The target is a DUF4258 domain-containing protein from Erysipelotrichales.

Target sequence: MDLTSKVKEIRKFAKFGLVQFSKHCHERGLERGLSQLMILDMLTDNNNTIAQYKEHYKGANHPSYVILAKCHQNKKYYHIVIYEEVSALGGRKFSVSTVYQPSQNYFSHNGRYLKKKKDRLTTAHH

Starting nanobody, numbered sequentially along the chain: QVQLQESGGGLVQAGGSLRLSCAASGNTSNIHTMGWYRQAPGKERELVASIGYSGRADYADSVKGRFTISRDNAKNTVYLQMNSLKPEDTAVYYCAARVVRGLGGYGRTEGVQEYWGQGTQVTVSS

A model of the two together, with the target as the first chain:
């Protein structure tokens, strides 16, 4: 999987308003002070990266991506979880399932890289 | 429905400055981006600058460092401060807004609707 190409594709979909939102995502965004419009704007940032990728989950063939994005309004970093769906005729759809601030226990560089298990346990050993 | 009204164009000597304004009216709550495009005679319309809901700006390479886009949320107005103007900046400048359809709850967005102003002439003499 070329994750650089995927993040560019997600940006294009966000720029054209072709990103879907669940009720859960709306509620989580409100807890974080983020409207759907703010989340959509964050997805258009050229500096976004994919912090995690999963090919399958829960018996569905829906790839999912954790996008690291910055909210310029509050200057905080967020993880935006996106599912990819392909329609019967080959069209792509992206759905935002949830948004949250990255765990500093599990991620480094403001949420960019998943820490190795050894490094996560080092914090717990103190 | 969104209506856009540009102002601030005119004639200016090379090296001079102008400030363009574009006021949006109508159903302005779901404006995803606002921006400025320009079209010189015989040329294709090109993006100059755009600004997202959270204030993140993007610029064409030809204007970086000389032009600044900004947004006044209280007035639903976008501005383009144009400094160090060159004869090649001569064009009709159009304000544009992209409104996300279907936003405002949860479920599927339906893409963007673009709205355009009537344009304002900028002429830079040598």
């Amino acid at each position: 999987m070329d994750l650089t190409s995927k993040v560019k594709e997600i940006r294009k979909f966000a720029k054209f308003g072709l990103v879907q939102f669940s009720k859960h995502c709306h509620e989580r965004g409100l807890e974080r002070g983020l409207s759907q419009l703010m989340i959509l704007d964050m997805l258009t940032d050229n500096n976004n990266t994919i912090a995690q990728y999963k090919e399958h989950y829960k018996g569905a063939n829906h790839p999912s991506y954790v996008i690291l994005a910055k909210c310029h309004q509050n200057k905080k970093y967020y993880h935006i979880v996106i599912y990819e769906e392909v329609s019967a005729l080959g069209g792509r759809k992206f759905s935002v399932s949830t948004v949250y601030q990255p765990s500093q226990n599990y991620f480094s560089h403001n949420g960019r890289y998943l820490k190795k298990k050894k490094d996560r346990l080092t914090t717990a050993h103190h | 429905q969104v209506q856009l009204q540009e102002s601030g164009g005119g004639l200016v000597q090379a090296g001079g400055s102008l400030r363009l304004s574009c006021a949006a009216s109508g159903n302005t709550s779901n404006i995803h981006t606002m921006g400025w495009y320009r079209q010189a005679p015989g040329k294709e319309r090109e993006l100059v600058a755009s600004i997202g809901y959270s204030g993140r700006a993007d610029y064409a390479d030809s204007v970086k460092g000389r032009f600044t886009i900004s947004r006044d949320n209280a007035k639903n107005t976008v501005y383009l401060q144009m400094n160090s103007l060159k004869p090649e900046d001569t064009a009709v400048y159009y304000c544009a807004a992209r409104v996300v359809r279907g936003l405002g709850g949860y479920g599927r967005t339906e893409g963007v609707q673009e709205y355009w102003g009537q344009g304002t002439q900028v002429t830079v003499s040598s």

Every structure and outcome here comes from computation, with no affinities measured.

## Position 56

The first candidate changes the binder's arginine 56 to histidine. In CDR2, the arginine hydrogen-bonds to the target's Thr44 and rests against Asp45 and His72.

Following this mutation, the binder is predicted to bind far more tightly, and it becomes the parent. His56 still bonds to Thr44 and adds hydrogen bonds to the side chain and backbone of the target's Asp41. The compact ring probably lets the loop settle closer, since the binder's Tyr53 and Ser54 gain backbone bonds too.

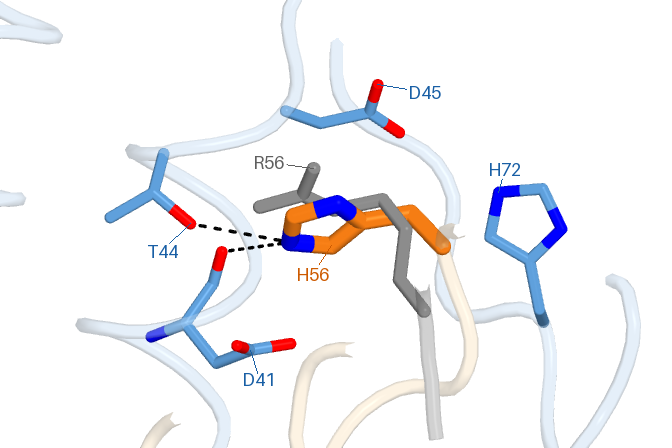
Arginine 56 to histidine beside Asp41, Thr44, Asp45 and His72, with the old side chain gray, the new one orange and target residues blue. Each close-up shows one of several predicted models, with close polar atoms joined by dashes; some don't hold up in repeat predictions, and the text doesn't count them.

## Positions 55, 58 and 108

Next come glycine 55 to threonine, aspartate 58 to serine and arginine 108 to threonine. On the target, the glycine grazes Asp41 and His72, the aspartate hydrogen-bonds to Asn46, and the arginine lies against Gln20.

This variant is expected to bind far worse. It has no reliable pose, so the contacts cannot single out a cause.

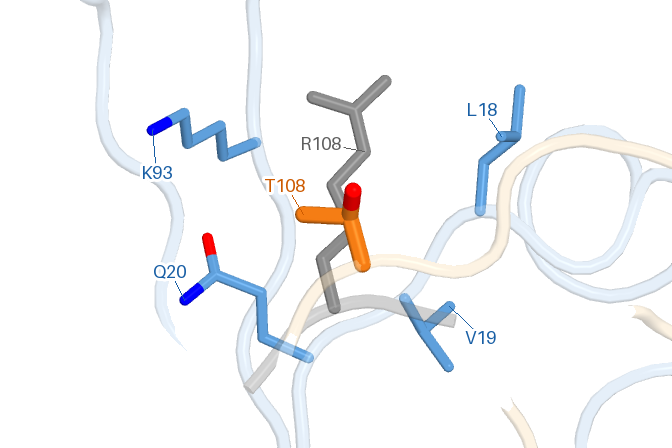
Arginine 108 to threonine, overlaid on the parent's pose near the target's Gln20 and Lys93.

## Positions 107 and 109

In CDR3, we try glycine 107 to phenylalanine and threonine 109 to valine. The glycine pairs backbones with the target's Phe21, while the threonine hydrogen-bonds to the backbone of Gly17 and Val19.

With both in place, predicted binding is much looser, and no dependable pose emerges. Either added bulk or the lost hydroxyl could disturb the loop's pairing with the target strand.

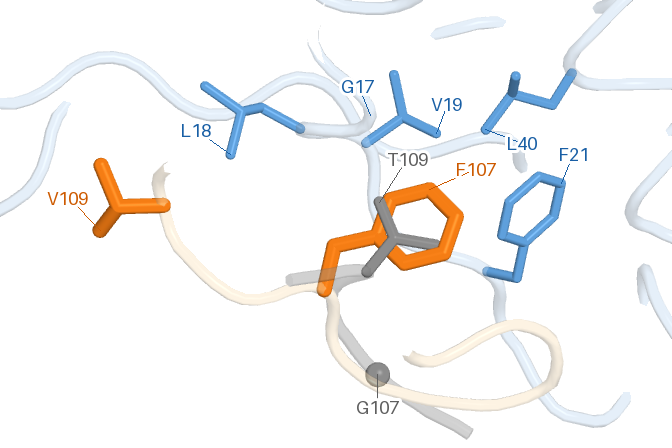
Glycine 107 to phenylalanine and threonine 109 to valine, overlaid on the parent's pose near the target's Gly17, Val19 and Phe21.

## Positions 53, 54 and 108

This candidate combines tyrosine 53 to leucine, serine 54 to arginine and arginine 108 to tyrosine. Tyr53 covers the target's Leu37, Met38 and Asp41. Ser54 hydrogen-bonds to Asp41, His72 and Gln73, and Arg108 touches Gln20.

By prediction, the variant should bind far less tightly than the parent, and its placement is uncertain. Arginine may overfill the serine's snug site, though nothing isolates it.

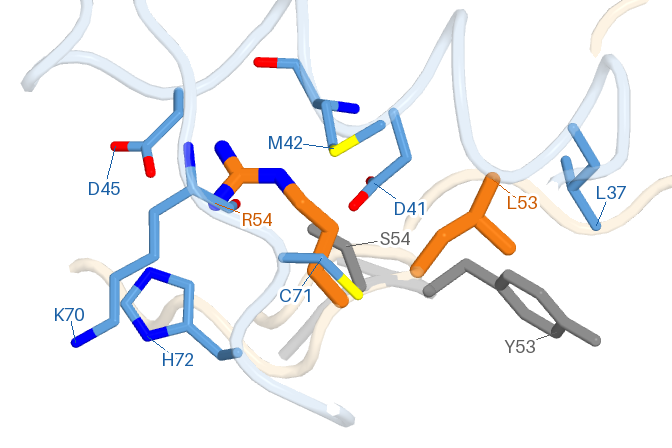
Tyrosine 53 to leucine and serine 54 to arginine, overlaid on the parent's pose near the target's Leu37, Asp41 and His72.

## Positions 107 and 112

Here glycine 107 to phenylalanine joins valine 112 to methionine. The glycine bonds to the target's Phe21, and the valine leans on Phe16.

The model expects binding to fall sharply. Met112 touches the target's Phe16 and Gly17, but Phe107 loses its backbone bond, and the binder's His56 loses its bonds to Asp41. Both candidates with Phe107 fare badly, suggesting there is little room there.

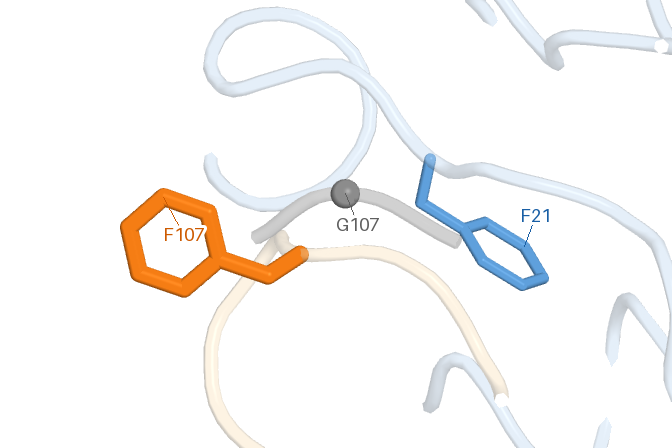
Glycine 107 to phenylalanine beside the target's Phe21.

## Positions 53 and 58

Now we pair tyrosine 53 to histidine with aspartate 58 to serine. The tyrosine sits over the target's Leu37, Met38 and Asp41, and the aspartate bonds to Asn46.

Against the parent, computed binding is judged far worse, with no trustworthy pose. Polar histidine may be a poor cover for leucine and methionine, but the two mutations are not separated.

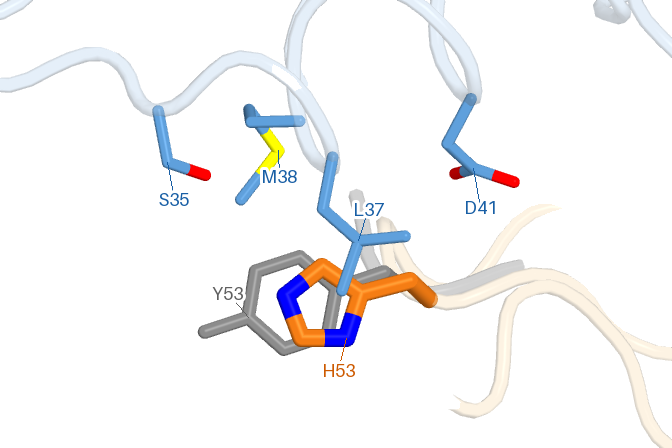
Tyrosine 53 to histidine near the target's Leu37, Met38 and Asp41.

## Positions 32 and 53

The mutations are histidine 32 to leucine, in CDR1, and tyrosine 53 to isoleucine. His32 touches the target's Leu40 and Thr44 and hydrogen-bonds to Asp41, while Tyr53 lies over Leu37, Met38 and Asp41.

Following these changes, the binder is predicted to bind more tightly, making this the new parent. Leu32 gives up the hydrogen bond but meets the target's Leu37 as well as Leu40, and Ile53 keeps the tyrosine's packing partners. Together, the aliphatic side chains likely suit this greasy helix face.

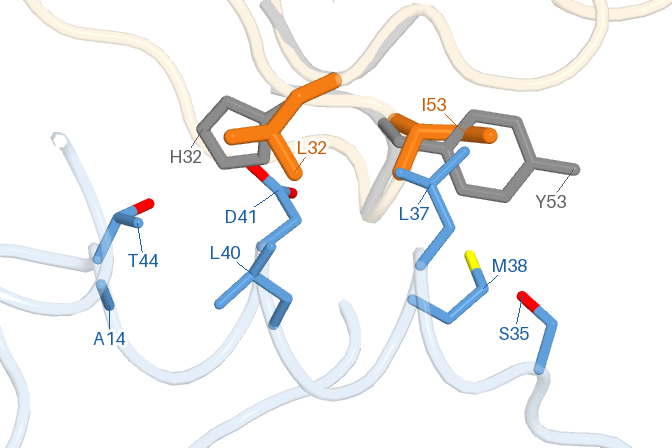
Histidine 32 to leucine and tyrosine 53 to isoleucine against the target's Leu37, Met38, Leu40 and Asp41.

## Position 109

Threonine 109 to valine now appears alone. The threonine bonds to the backbone of the target's Gly17 and Val19 and touches Phe21.

The variant is expected to bind about equally, so the parent stays. Valine loses the hydroxyl's bonds but keeps the packing and the backbone pairing with Val19. Its similar shape seems to be enough, which points to Phe107 as the trouble in their earlier pairing.

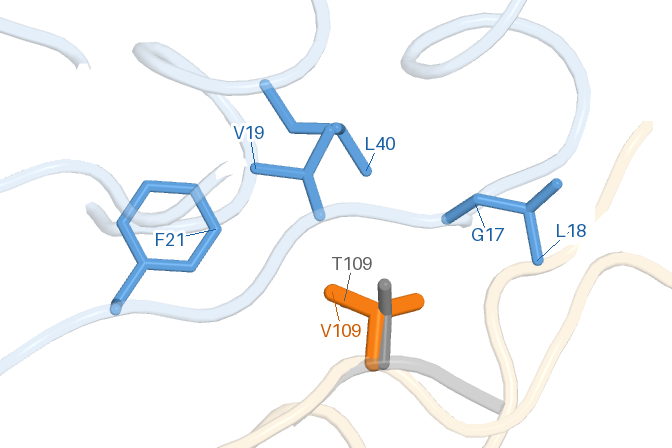
Threonine 109 to valine beside the target's Gly17, Val19 and Phe21.

## Positions 106, 109 and 112

This candidate carries tyrosine 106 to serine, threonine 109 to valine and valine 112 to methionine. On the target, the tyrosine touches Lys23 and His26, the threonine bonds to Gly17 and Val19, and the valine pairs backbones with Phe16.

With all three, the modelled binder holds on more tightly and becomes the parent. Ser106 and Met112 only brush the target, Val109 rests on its Gly17, and the binder's Gly104 replaces Gly105 in bonding to Gln36. The sparser contacts do not explain the gain.

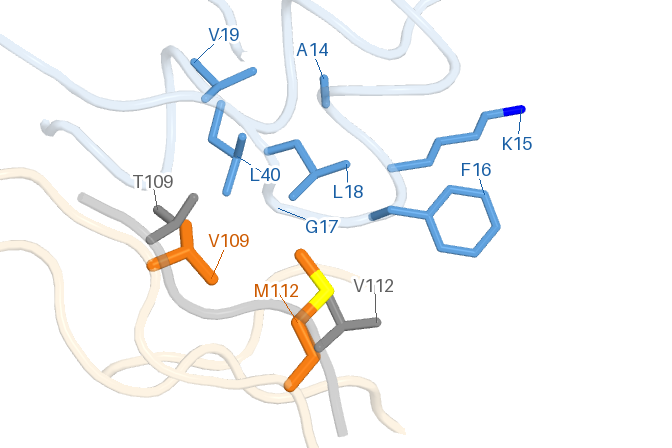
Threonine 109 to valine and valine 112 to methionine near the target's Phe16, Gly17 and Val19.

## Position 54

Next is serine 54 to lysine. The serine hydrogen-bonds to the side chain of the target's Asp41 and pairs backbones with His72 and Gln73.

As modelled, this variant should bind far less tightly than the parent. Lysine reaches the target's Cys71 but loses the side-chain bond to Asp41 and the pairing with His72, while the binder's His56 also leaves Asp41. Despite the complementary charge, a long side chain seems not to fit, in line with the earlier arginine.

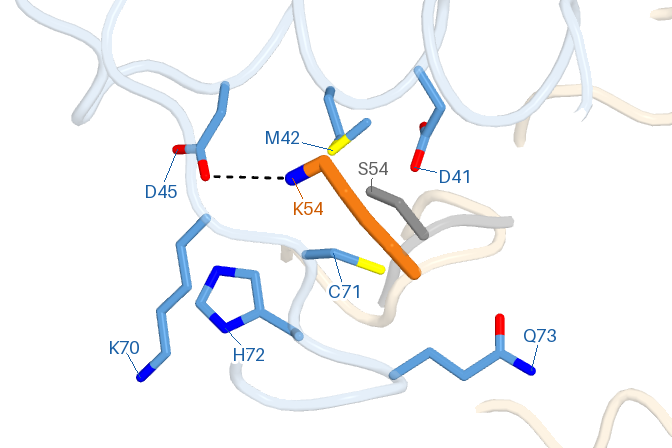
Serine 54 to lysine among the target's Asp41, Cys71, His72 and Gln73.

## Positions 32 and 106

We try leucine 32 to histidine with serine 106 to tryptophan. The leucine contacts the target's Leu37, Leu40 and Asp41, and the serine skims Phe21.

The model expects a steep fall in binding. Yet His32 hydrogen-bonds to the target's Asp41, and Trp106 reaches Ser22, Lys23 and His26, so the contacts offer no clear explanation. The result does fit the earlier gains, which included leucine at 32 and a small residue at 106.

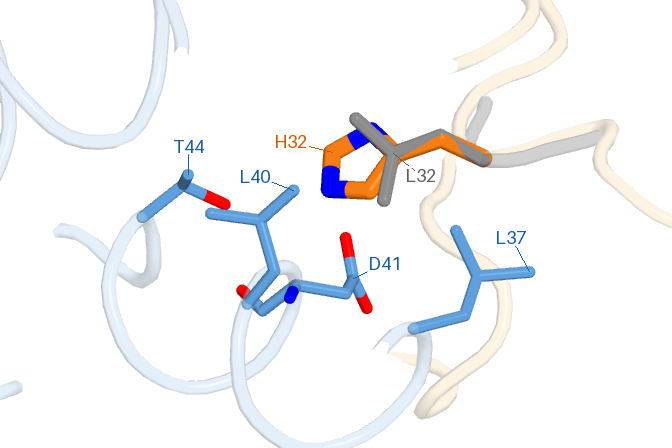
Leucine 32 to histidine beside the target's Leu37, Leu40 and Asp41.

## Positions 56 and 103

Here histidine 56 to serine accompanies leucine 103 to glutamate. The histidine bonds to the target's Asp41 and Thr44, and the leucine nestles against Phe21, Gln36 and Leu37.

Computed binding is judged far worse than the parent's. Ser56 reaches only the target's Asp45, and Glu103 makes no lasting contact. Losing the histidine's bonds and putting charge on a hydrophobic patch could both contribute.

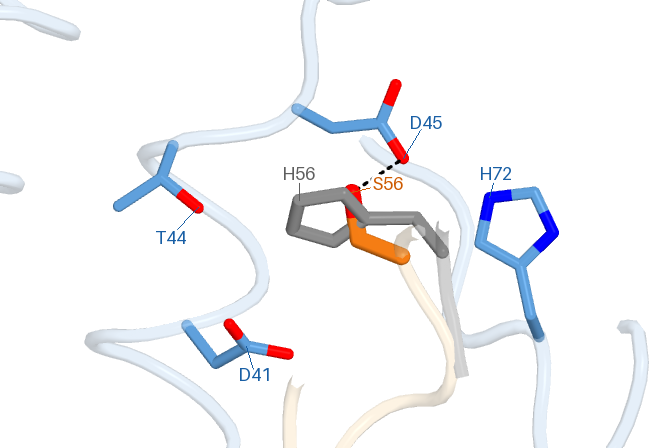
Histidine 56 to serine near the target's Asp41, Thr44 and Asp45.

## Position 58

Aspartate 58 to serine is tested by itself. The aspartate hydrogen-bonds to the target's Asn46.

Following this mutation, the binder is predicted to bind about as tightly as the parent, which stays. Serine has no stable contact, so the bond appears dispensable. The earlier losses involving Ser58 therefore probably come from the accompanying mutations.

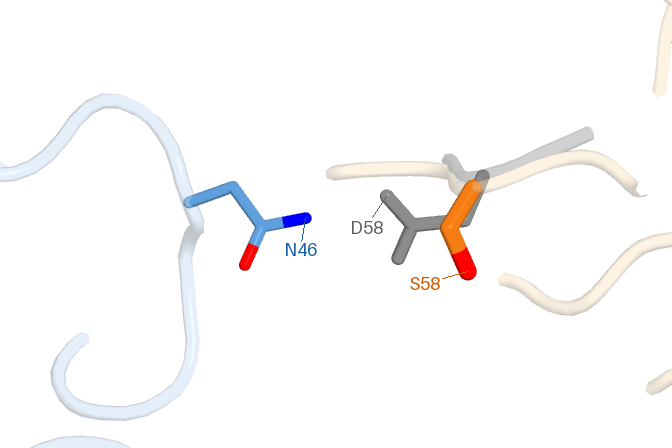
Aspartate 58 to serine beside the target's Asn46.

## Positions 31, 98 and 104

This candidate has isoleucine 31 to phenylalanine, arginine 98 to phenylalanine and glycine 104 to phenylalanine. On the target, the isoleucine grazes Leu37, the arginine bonds to the Lys15 backbone, and the glycine bonds to Gln36.

The variant is predicted to bind worse. Phe31 adds nothing, Phe98 loses the bond, and Phe104 keeps its bond while reaching the target's His26. The binder's Leu103 slips off Phe21, hinting that the added bulk shifts CDR3.

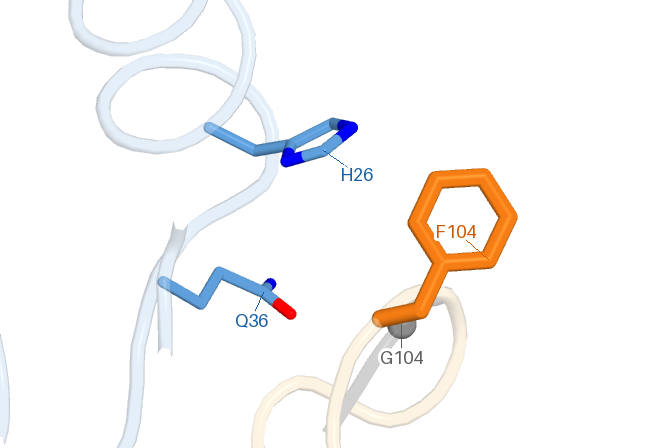
Glycine 104 to phenylalanine near the target's His26 and Gln36.

## Positions 52, 98 and 107

Now come glycine 52 to glutamate, arginine 98 to threonine and glycine 107 to serine. Gly52 lies just beside the target's Asp41, while Arg98 and Gly107 bond to the backbone of Lys15 and Phe21, respectively.

With these changes, predicted binding is much looser, and no convincing pose is found. Glutamate might repel Asp41, or even serine might crowd position 107, but neither is isolated.

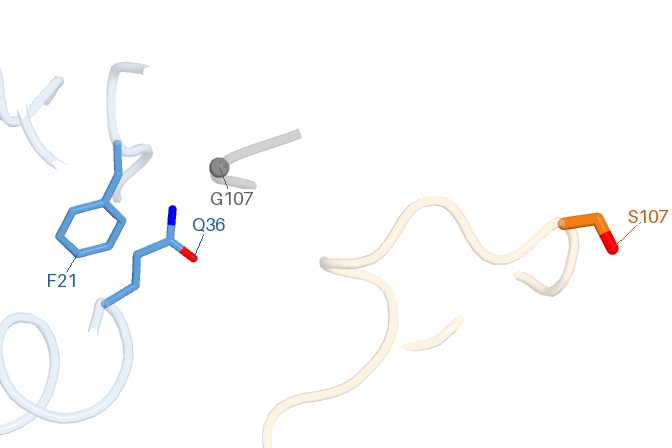
Glycine 107 to serine, overlaid on the parent's pose near the target's Phe21 and Gln36.

## Positions 29 and 58

We combine serine 29 to aspartate with aspartate 58 to asparagine. The serine lightly touches the target's Leu37, and the aspartate bonds to Asn46.

As modelled, the variant should bind about as well as the parent, which is retained. Both contacts persist, and these seemingly peripheral positions appear to tolerate the changes in charge.

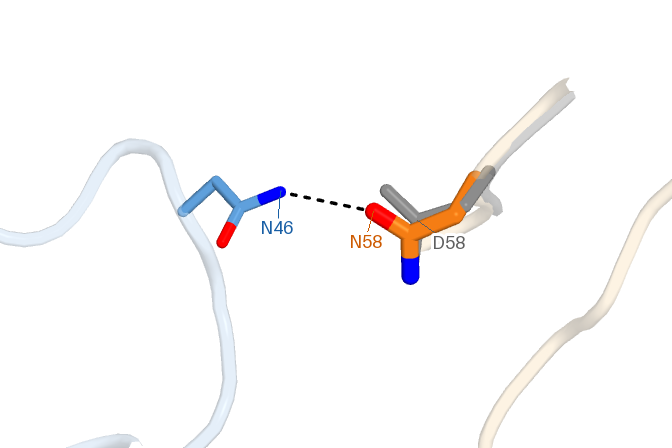
Aspartate 58 to asparagine beside the target's Asn46.

## What this target wants

The best design carries Leu32, Ile53, His56, Ser106, Val109 and Met112, and is confidently modelled to bind far better than the start.

Final sequence: QVQLQESGGGLVQAGGSLRLSCAASGNTSNILTMGWYRQAPGKERELVASIGISGHADYADSVKGRFTISRDNAKNTVYLQMNSLKPEDTAVYYCAARVVRGLGGSGRVEGMQEYWGQGTQVTVSS

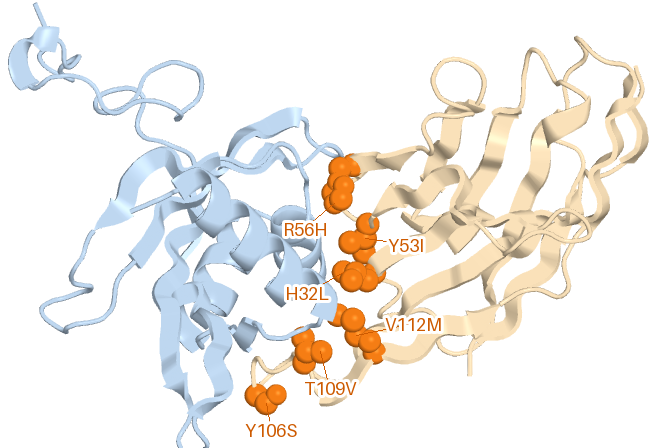
The final complex, with the target pale blue, the binder pale orange and mutated side chains as orange spheres.

The predictions favor a compact polar grip on the target's Asp41 and Thr44, from serine at binder position 54 and histidine at 56. Beside it, they favor aliphatic side chains at 32, 53 and 103, covering the target's Leu37, Met38, Leu40 and Phe21, though that evidence comes from combined mutations.

In CDR3, the favored designs keep Gly107 paired with the target's Phe21 and Arg98 bonded to Lys15. Binder position 109 accepts threonine or valine, and 58 accepts several small polar residues.

The predictions argue against long basic side chains at binder position 54 and, less directly, against bulk at 106 or 107 and glutamate at 52 or 103. Close fit seems to matter more here than extra contacts.